Researcher: The target is a DsrE family protein from Bacteroidota.

Target sequence: MKNIKLLLLFVLLATSTNLFAQKKQHKIVFQFTNANDTMQQKAFVKQLENLTEYWPKAKYEVVLYNQGIELLMITNTFYLERLTALKNKGVQFLICENTLKNRKLSKDIFVKELVAYIPAGIAEIVEKQEQGWSYIKGGF

Starting binder sequence: DAEIAQLRREADEIAAAKRQGTLSKEELLQAKRESRRRMQKKYHQVEAAYEAGQGDPAELERQMRTLIDLLTFVAAQ

In silico complex, binder last:
Amino acid sequence: MKNIKLLLLFVLLATSTNLFAQKKQHKIVFQFTNANDTMQQKAFVKQLENLTEYWPKAKYEVVLYNQGIELLMITNTFYLERLTALKNKGVQFLICENTLKNRKLSKDIFVKELVAYIPAGIAEIVEKQEQGWSYIKGGF
Amino acid sequence: DAEIAQLRREADEIAAAKRQGTLSKEELLQAKRESRRRMQKKYHQVEAAYEAGQGDPAELERQMRTLIDLLTFVAAQ
């Protein structure tokens, strides 16, 4: 029968490797505030596609506020099919409710299947960074 | 509004083409994108008129709602 100290060392090493694997998962929060320009929509959609291809298992949150909510308004969205594909890859698109209140917009104007809502876009970005998410300004 | 009526006919044609399989996948996607762009352009024209106080505000609101419904319908195709 092998030494119990060797067995305990093996269990400790195995648990340590699981911890390091969890710390390697990238978590990215994007700020996006300017979708009224179709070139901004194009650039940001390409950024999301490039990054989701490079890190297919990472977590992606997109915080949309100010003019960024227009990315997923049915009246303004230009790249609906590509955004749908990104959602299906696990990208979360979050609409700022304070922006809706300030602009007097109904939730009916958004692509319902692709969006979720949060109370305050800036606060979500701060909270995610405090939770260890990396921040990227979306678009150019 | 004759332009909105034409846009509705275009949306119905896209739905019929999808149902009947008369367009390739690429052709259907292109038709949907072009329809969306034309509907979005009309929506913003109506919205600008509404914000400028031009015309009947109740009619302009109805037109904006119709265009939202058409955009949603085409997106579902």
């Amino acid at each position: 029968m092998k030494n119990i100290k060797l067995l305990l060392l093996f269990v400790l090493l195995a648990t340590s490797t699981n911890l390091f694997a969890q710390k390697k998962q990238h978590k990215i929060v994007f700020q996006f505030t300017n979708a009224n320009d179709t070139m901004q929509q194009k650039a940001f959609v390409k950024q999301l596609e490039n990054l989701t291809e490079y890190w297919p298992k990472a977590k992606y949150e997109v915080v949309l506020y100010n003019q960024g909510i227009e990315l997923l308004m049915i009246t303004n969205t230009f790249y609906l099919e590509r955004l749908t594909a990104l959602k299906n890859k696990g990208v979360q698109f979050l609409i700022c409710e304070n922006t809706l209140k300030n602009r007097k917009l109904s939730k009916d104007i958004f692509v319902k299947e692709l969006v979720a809502y949060i109370p305050a876009g800036i606060a979500e970005i701060v909270e995610k960074q405090e939770q260890g998410w990396s921040y990227i300004k979306g678009g150019f | 509004d004759a332009e909105i009526a034409q846009l509705r006919r275009e949306a119905d044609e896209i739905a019929a083409a999808k149902r009947q399989g008369t367009l390739s996948k690429e052709e259907l996607l292109q038709a949907k994108r072009e329809s969306r762009r034309r509907m979005q352009k009309k929506y913003h024209q109506v919205e600008a008129a509404y914000e400028a106080g031009q015309g009947d505000p109740a009619e302009l609101e109805r037109q904006m709602r119709t265009l939202i419904d058409l955009l949603t319908f085409v997106a579902a195709q």

Modeller: All structures here, and all verdicts on whether binding rises, falls or holds, are computed rather than measured.

Researcher: Trial 1 changes the binder's R to E at position 36, in helix 2, and I to K at 68, in helix 3. What happens?

Modeller: It ranks far lower, with no reliable bound arrangement. In the starting design, R36 forms a salt bridge with target E81, hydrogen-bonds to the F78 backbone and lies against L80, while I68 touches target I109. Glutamate may repel E81, and lysine puts a charge at a hydrophobic contact, so either could be responsible.

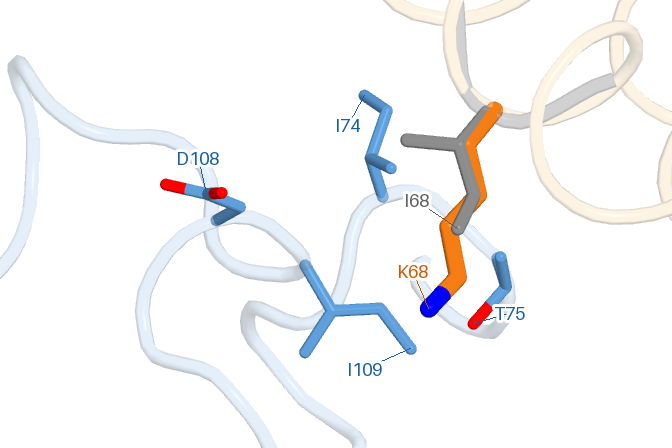
I to K at 68 near target I74, T75, D108 and I109, laid onto the earlier pose, with the old side chain gray, the new orange and the target blue. These views use one predicted model apiece and draw its polar contacts as dashes; a bond that most other predictions lack is treated as absent in the text.

Researcher: What about E to K at 51, in helix 2, with R to Q at 65, in helix 3?

Modeller: That comes out ahead in the prediction and becomes the baseline. R65 only grazes target D108, and neither Q65 nor either residue at 51 holds a steady contact, so the contacts don't explain the gain.

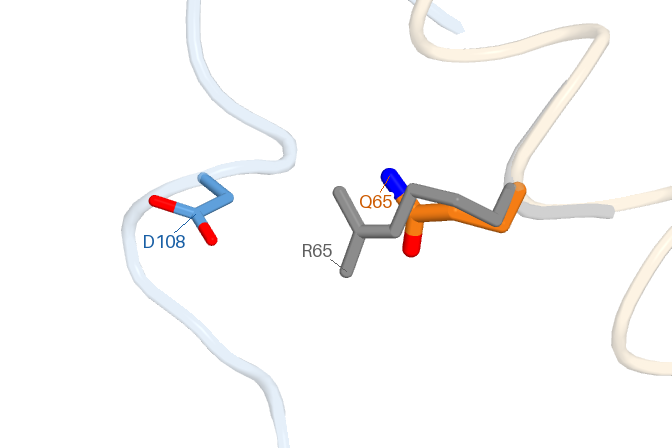
R to Q at 65, with target D108.

Researcher: And T to H at 72, in helix 3?

Modeller: It is expected to be a stronger binder, and the edit is kept. Threonine hardly reaches target I74, whereas histidine rests against it and hydrogen-bonds to the target's D108 backbone. A larger, polar ring probably suits this mix of hydrophobic surface and exposed backbone. Binder Q65 also gains a hydrogen bond to D108, though binder D69 now sits near that like charge and binder R37 loses contact with target F78.

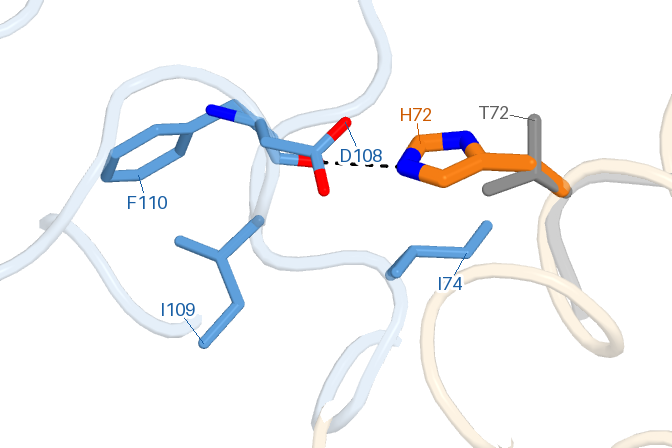
T to H at 72, with target I74, D108, I109 and F110.

Researcher: Trial 4 is A to E at 58, also in helix 3.

Modeller: It ranks about level, so the baseline stays. Neither residue has a lasting contact with the target, which may be why the added charge matters little.

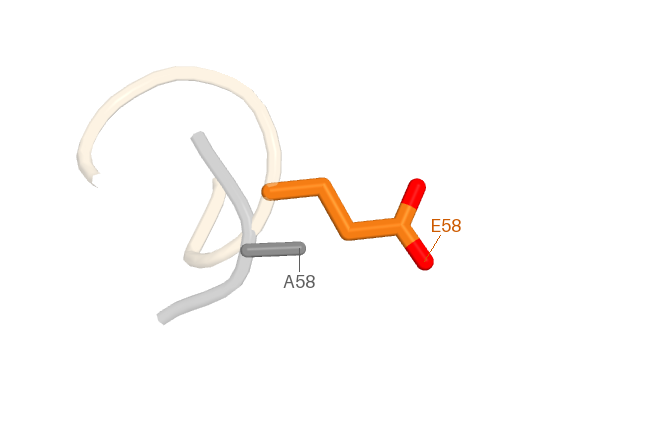
A to E at 58, with no target residue close enough to draw.

Researcher: How does Q to F at 40, in helix 2, fare?

Modeller: It falls far behind in the prediction, and its placement is uncertain. Q40 lies against target T75 and hydrogen-bonds to the backbone of I74 and T77. Phenylalanine's ring cannot make those bonds, and probably fits this polar loop backbone poorly.

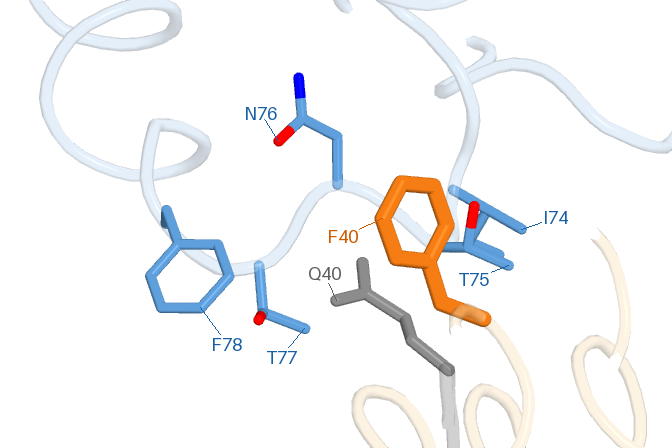
Q to F at 40, with target I74, T75, N76, T77 and F78.

Researcher: Trial 6 pairs R to M at 36 with A to M at 75, in helix 3.

Modeller: The pair ranks lower and is dropped. M36 gives up the salt bridge with target E81 and settles against I74 and L80. Where A75 only brushes those same residues, M75 packs against them and target V111. Binder H72 also reaches target K112. The extra packing may not repay the lost charge pair, but the edits aren't separated.

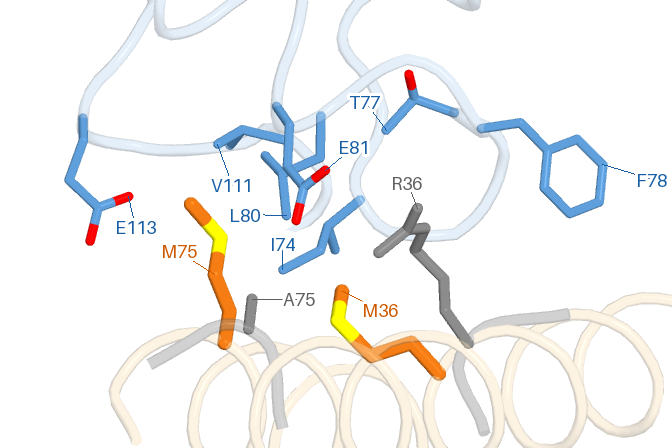
R to M at 36 and A to M at 75, with target I74, T77, F78, L80, E81, V111 and E113.

Researcher: What about R to K at 36, with D to N at 69, in helix 3?

Modeller: This is expected to be a weaker binder than the baseline. Lysine keeps the positive charge, yet trades the bridge to target E81 for a hydrogen bond to the T77 backbone. N69 removes the like charge beside target D108 and only skims it. Arginine's reach and broad charged tip may matter, though either edit could cause the loss.

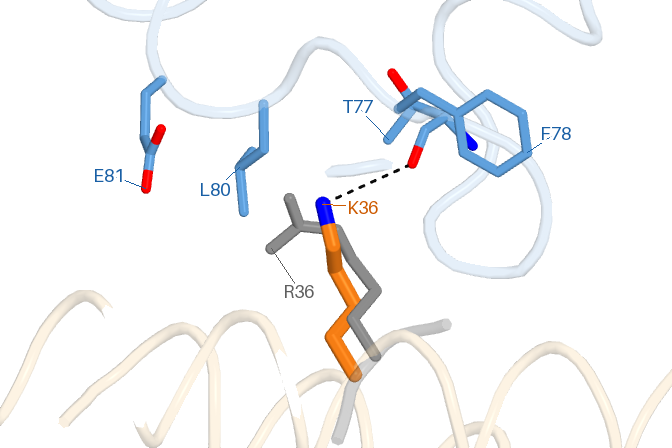
R to K at 36, with target T77, F78, L80 and E81.

Researcher: Trial 8 makes R to Y at 36 and Q to R at 65.

Modeller: It ranks far below the baseline, with no dependable pose. Tyrosine cannot form the salt bridge with target E81, and the other edit removes the glutamine that bonds to target D108. The starting design has a pose with R65, so suspicion leans toward tyrosine.

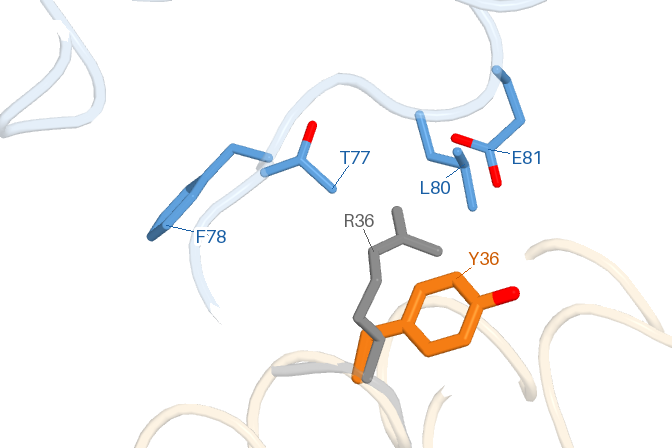
R to Y at 36, laid onto the earlier pose, with target T77, F78, L80 and E81.

Researcher: And L to I at 71, in helix 3?

Modeller: The prediction puts it far behind. Both residues pack against target I74 and T75, so the contacts don't account for the drop. Isoleucine branches closer to the backbone, which may suit this spot or the helix less well.

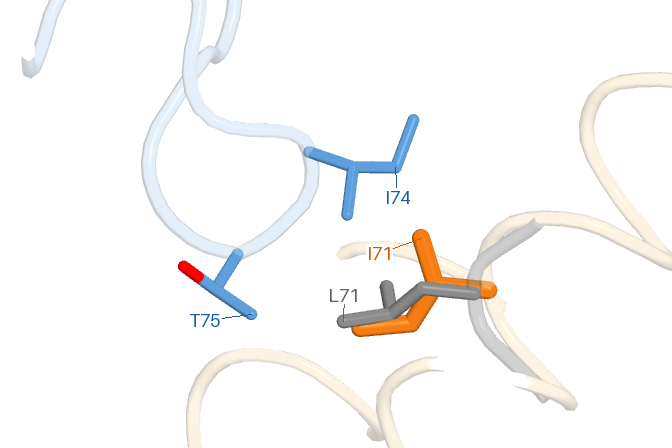
L to I at 71, with target I74 and T75.

Researcher: Trial 10 takes Y to V at 43, in helix 2, and A to G at 75.

Modeller: A much weaker binder is expected. Valine still touches target T75, as tyrosine does, but offers less surface. Glycine loses alanine's faint contact with target I74 and L80, and may loosen the helix. Binder H44 also loses its hydrogen bond to the target's T75 backbone, while binder H72 gains contact with K112. The blame can't be divided.

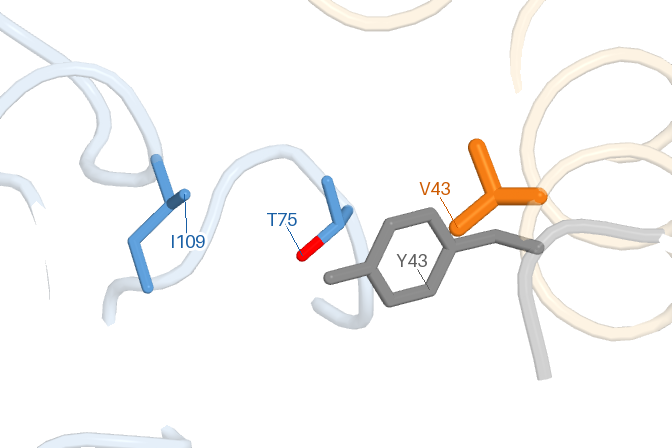
Y to V at 43, with target T75 and I109.

Researcher: What do L to A at 71 and H to R at 72 do?

Modeller: Together they rank far lower, and no trustworthy complex emerges. Alanine is probably too short to replace leucine against target I74 and T75. Arginine swaps a flexible charged chain for the ring that meets I74 and the D108 backbone. Either loss could matter.

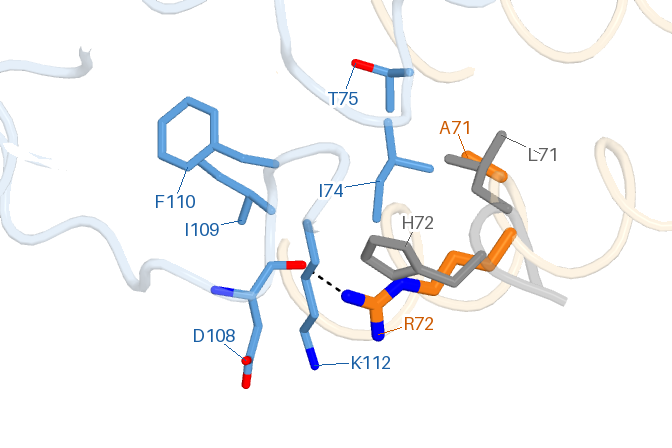
H to R at 72 and L to A at 71, with target I74, T75, D108, I109, F110 and K112.

Researcher: Trial 12 combines R to F at 33, in helix 2, with L to M at 71.

Modeller: It comes out roughly even in the prediction and isn't kept. Position 33 exchanges its own salt bridge with target E81 for packing against F78. Methionine preserves the contacts with target I74 and T75, perhaps because it is long and, like leucine, unbranched near the backbone. The edits could also be offsetting each other.

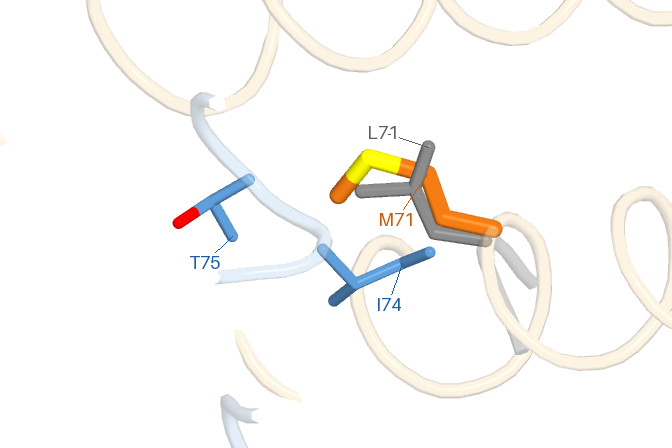
L to M at 71, with target I74 and T75.

Researcher: How about R to M at 36 with I to L at 68?

Modeller: That ranks far behind the baseline, without a credible pose. Methionine cannot pair with target E81, and leucine reshapes the side chain lying against target D108 and I109. M36 does have a pose in trial 6, so L68 may add harm, but the accompanying edits differ.

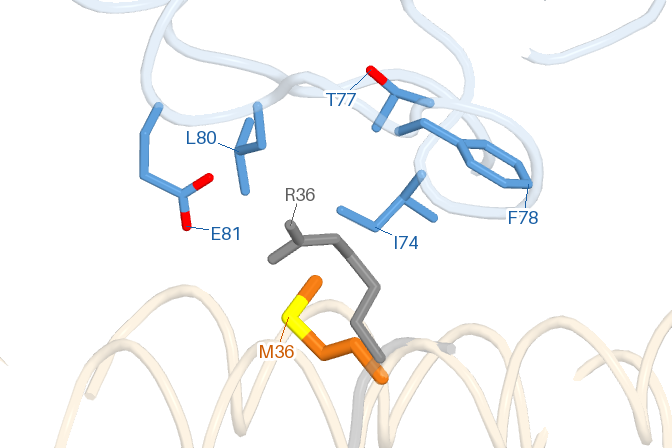
R to M at 36, laid onto the earlier pose, with target I74, T77, F78, L80 and E81.

Researcher: Trial 14 is Q to R at 40.

Modeller: It is expected to be a weaker binder. Arginine lies along target T75, N76 and F78, and binder L29 picks up contact with E81, but glutamine's bonds to the I74 and T77 backbone are gone. Together with the phenylalanine result, this suggests those bonds matter more than extra bulk.

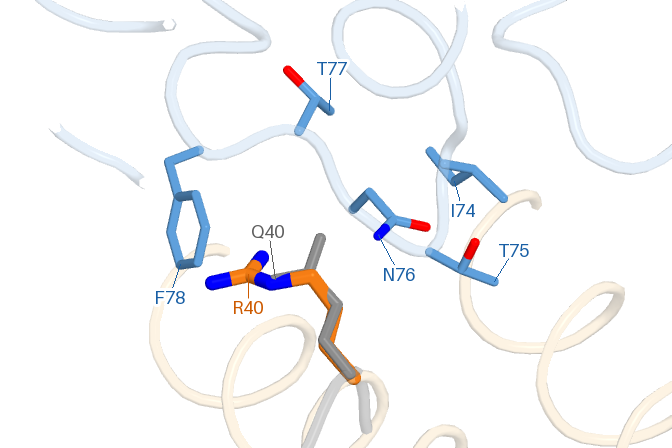
Q to R at 40, with target I74, T75, N76, T77 and F78.

Researcher: What about D to Q at 12, in helix 1, with H to F at 72?

Modeller: The ranking is essentially unchanged, and the baseline stands. Position 12 has no steady contact either way. Phenylalanine loses the bond to the target's D108 backbone but packs against I74, I109 and F110, plausibly an even trade. Binder Q65 loses its bond to D108, binder D69 no longer crowds that charge, and binder L29 meets target E81.

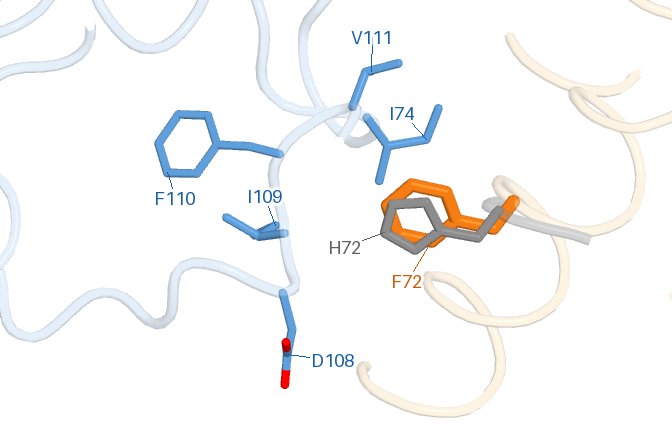
H to F at 72, with target I74, D108, I109, F110 and V111.

Researcher: Trial 16 makes A to W at 75 and A to R at 76, both in helix 3.

Modeller: It ranks higher and becomes the baseline. Alanine at 75 scarcely reaches target I74 and L80, while tryptophan spreads across L80, E81 and V111. Position 76 has no steady contact before or after, and binder R37 regains target F78. The large ring covering a partly hydrophobic patch is the likelier explanation, though it isn't tested alone.

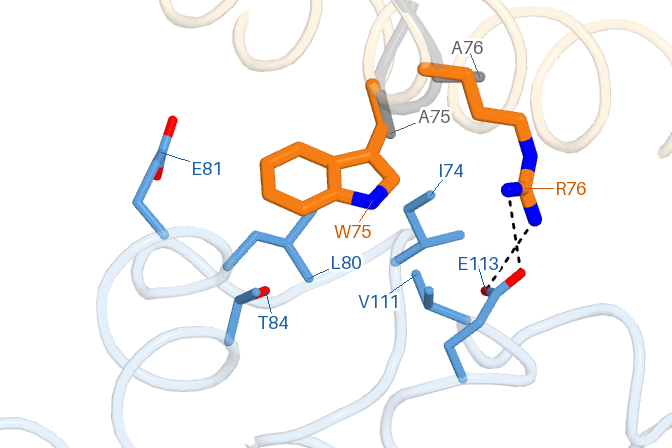
A to W at 75 and A to R at 76, with target I74, L80, E81, T84, V111 and E113.

Researcher: Which design is best overall?

Modeller: That one, carrying K51, Q65, H72, W75 and R76. It ranks far above the start, with a confidently predicted interface.

Final binder sequence: DAEIAQLRREADEIAAAKRQGTLSKEELLQAKRESRRRMQKKYHQVEAAYKAGQGDPAELERQMQTLIDLLHFVWRQ

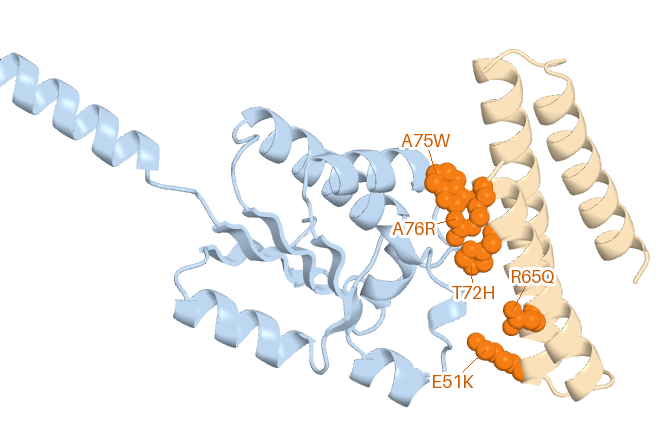
The final complex, with the target pale blue, the binder pale orange and side chains that differ from the start as orange spheres.

Researcher: What does this target want from a binder?

Modeller: The predictions favor gripping the target's I74 to F78 loop between helices 2 and 3. On the binder, that means glutamine at 40 to bond with the loop backbone, supported by Y43 and H44 at target T75, and leucine or possibly methionine at 71. They favor arginine at 36, facing target E81: every design replacing it ranks lower, though always with a second edit. Near target D108, they favor keeping I68 and placing a ring at 72, histidine or phenylalanine. A large aromatic at 75 appears to suit target L80 and V111.

The clearest things to avoid are phenylalanine or arginine at 40 and isoleucine at 71. Paired edits also caution against shrinking 43, 71 or 75, or expecting lysine to stand in for arginine at 36.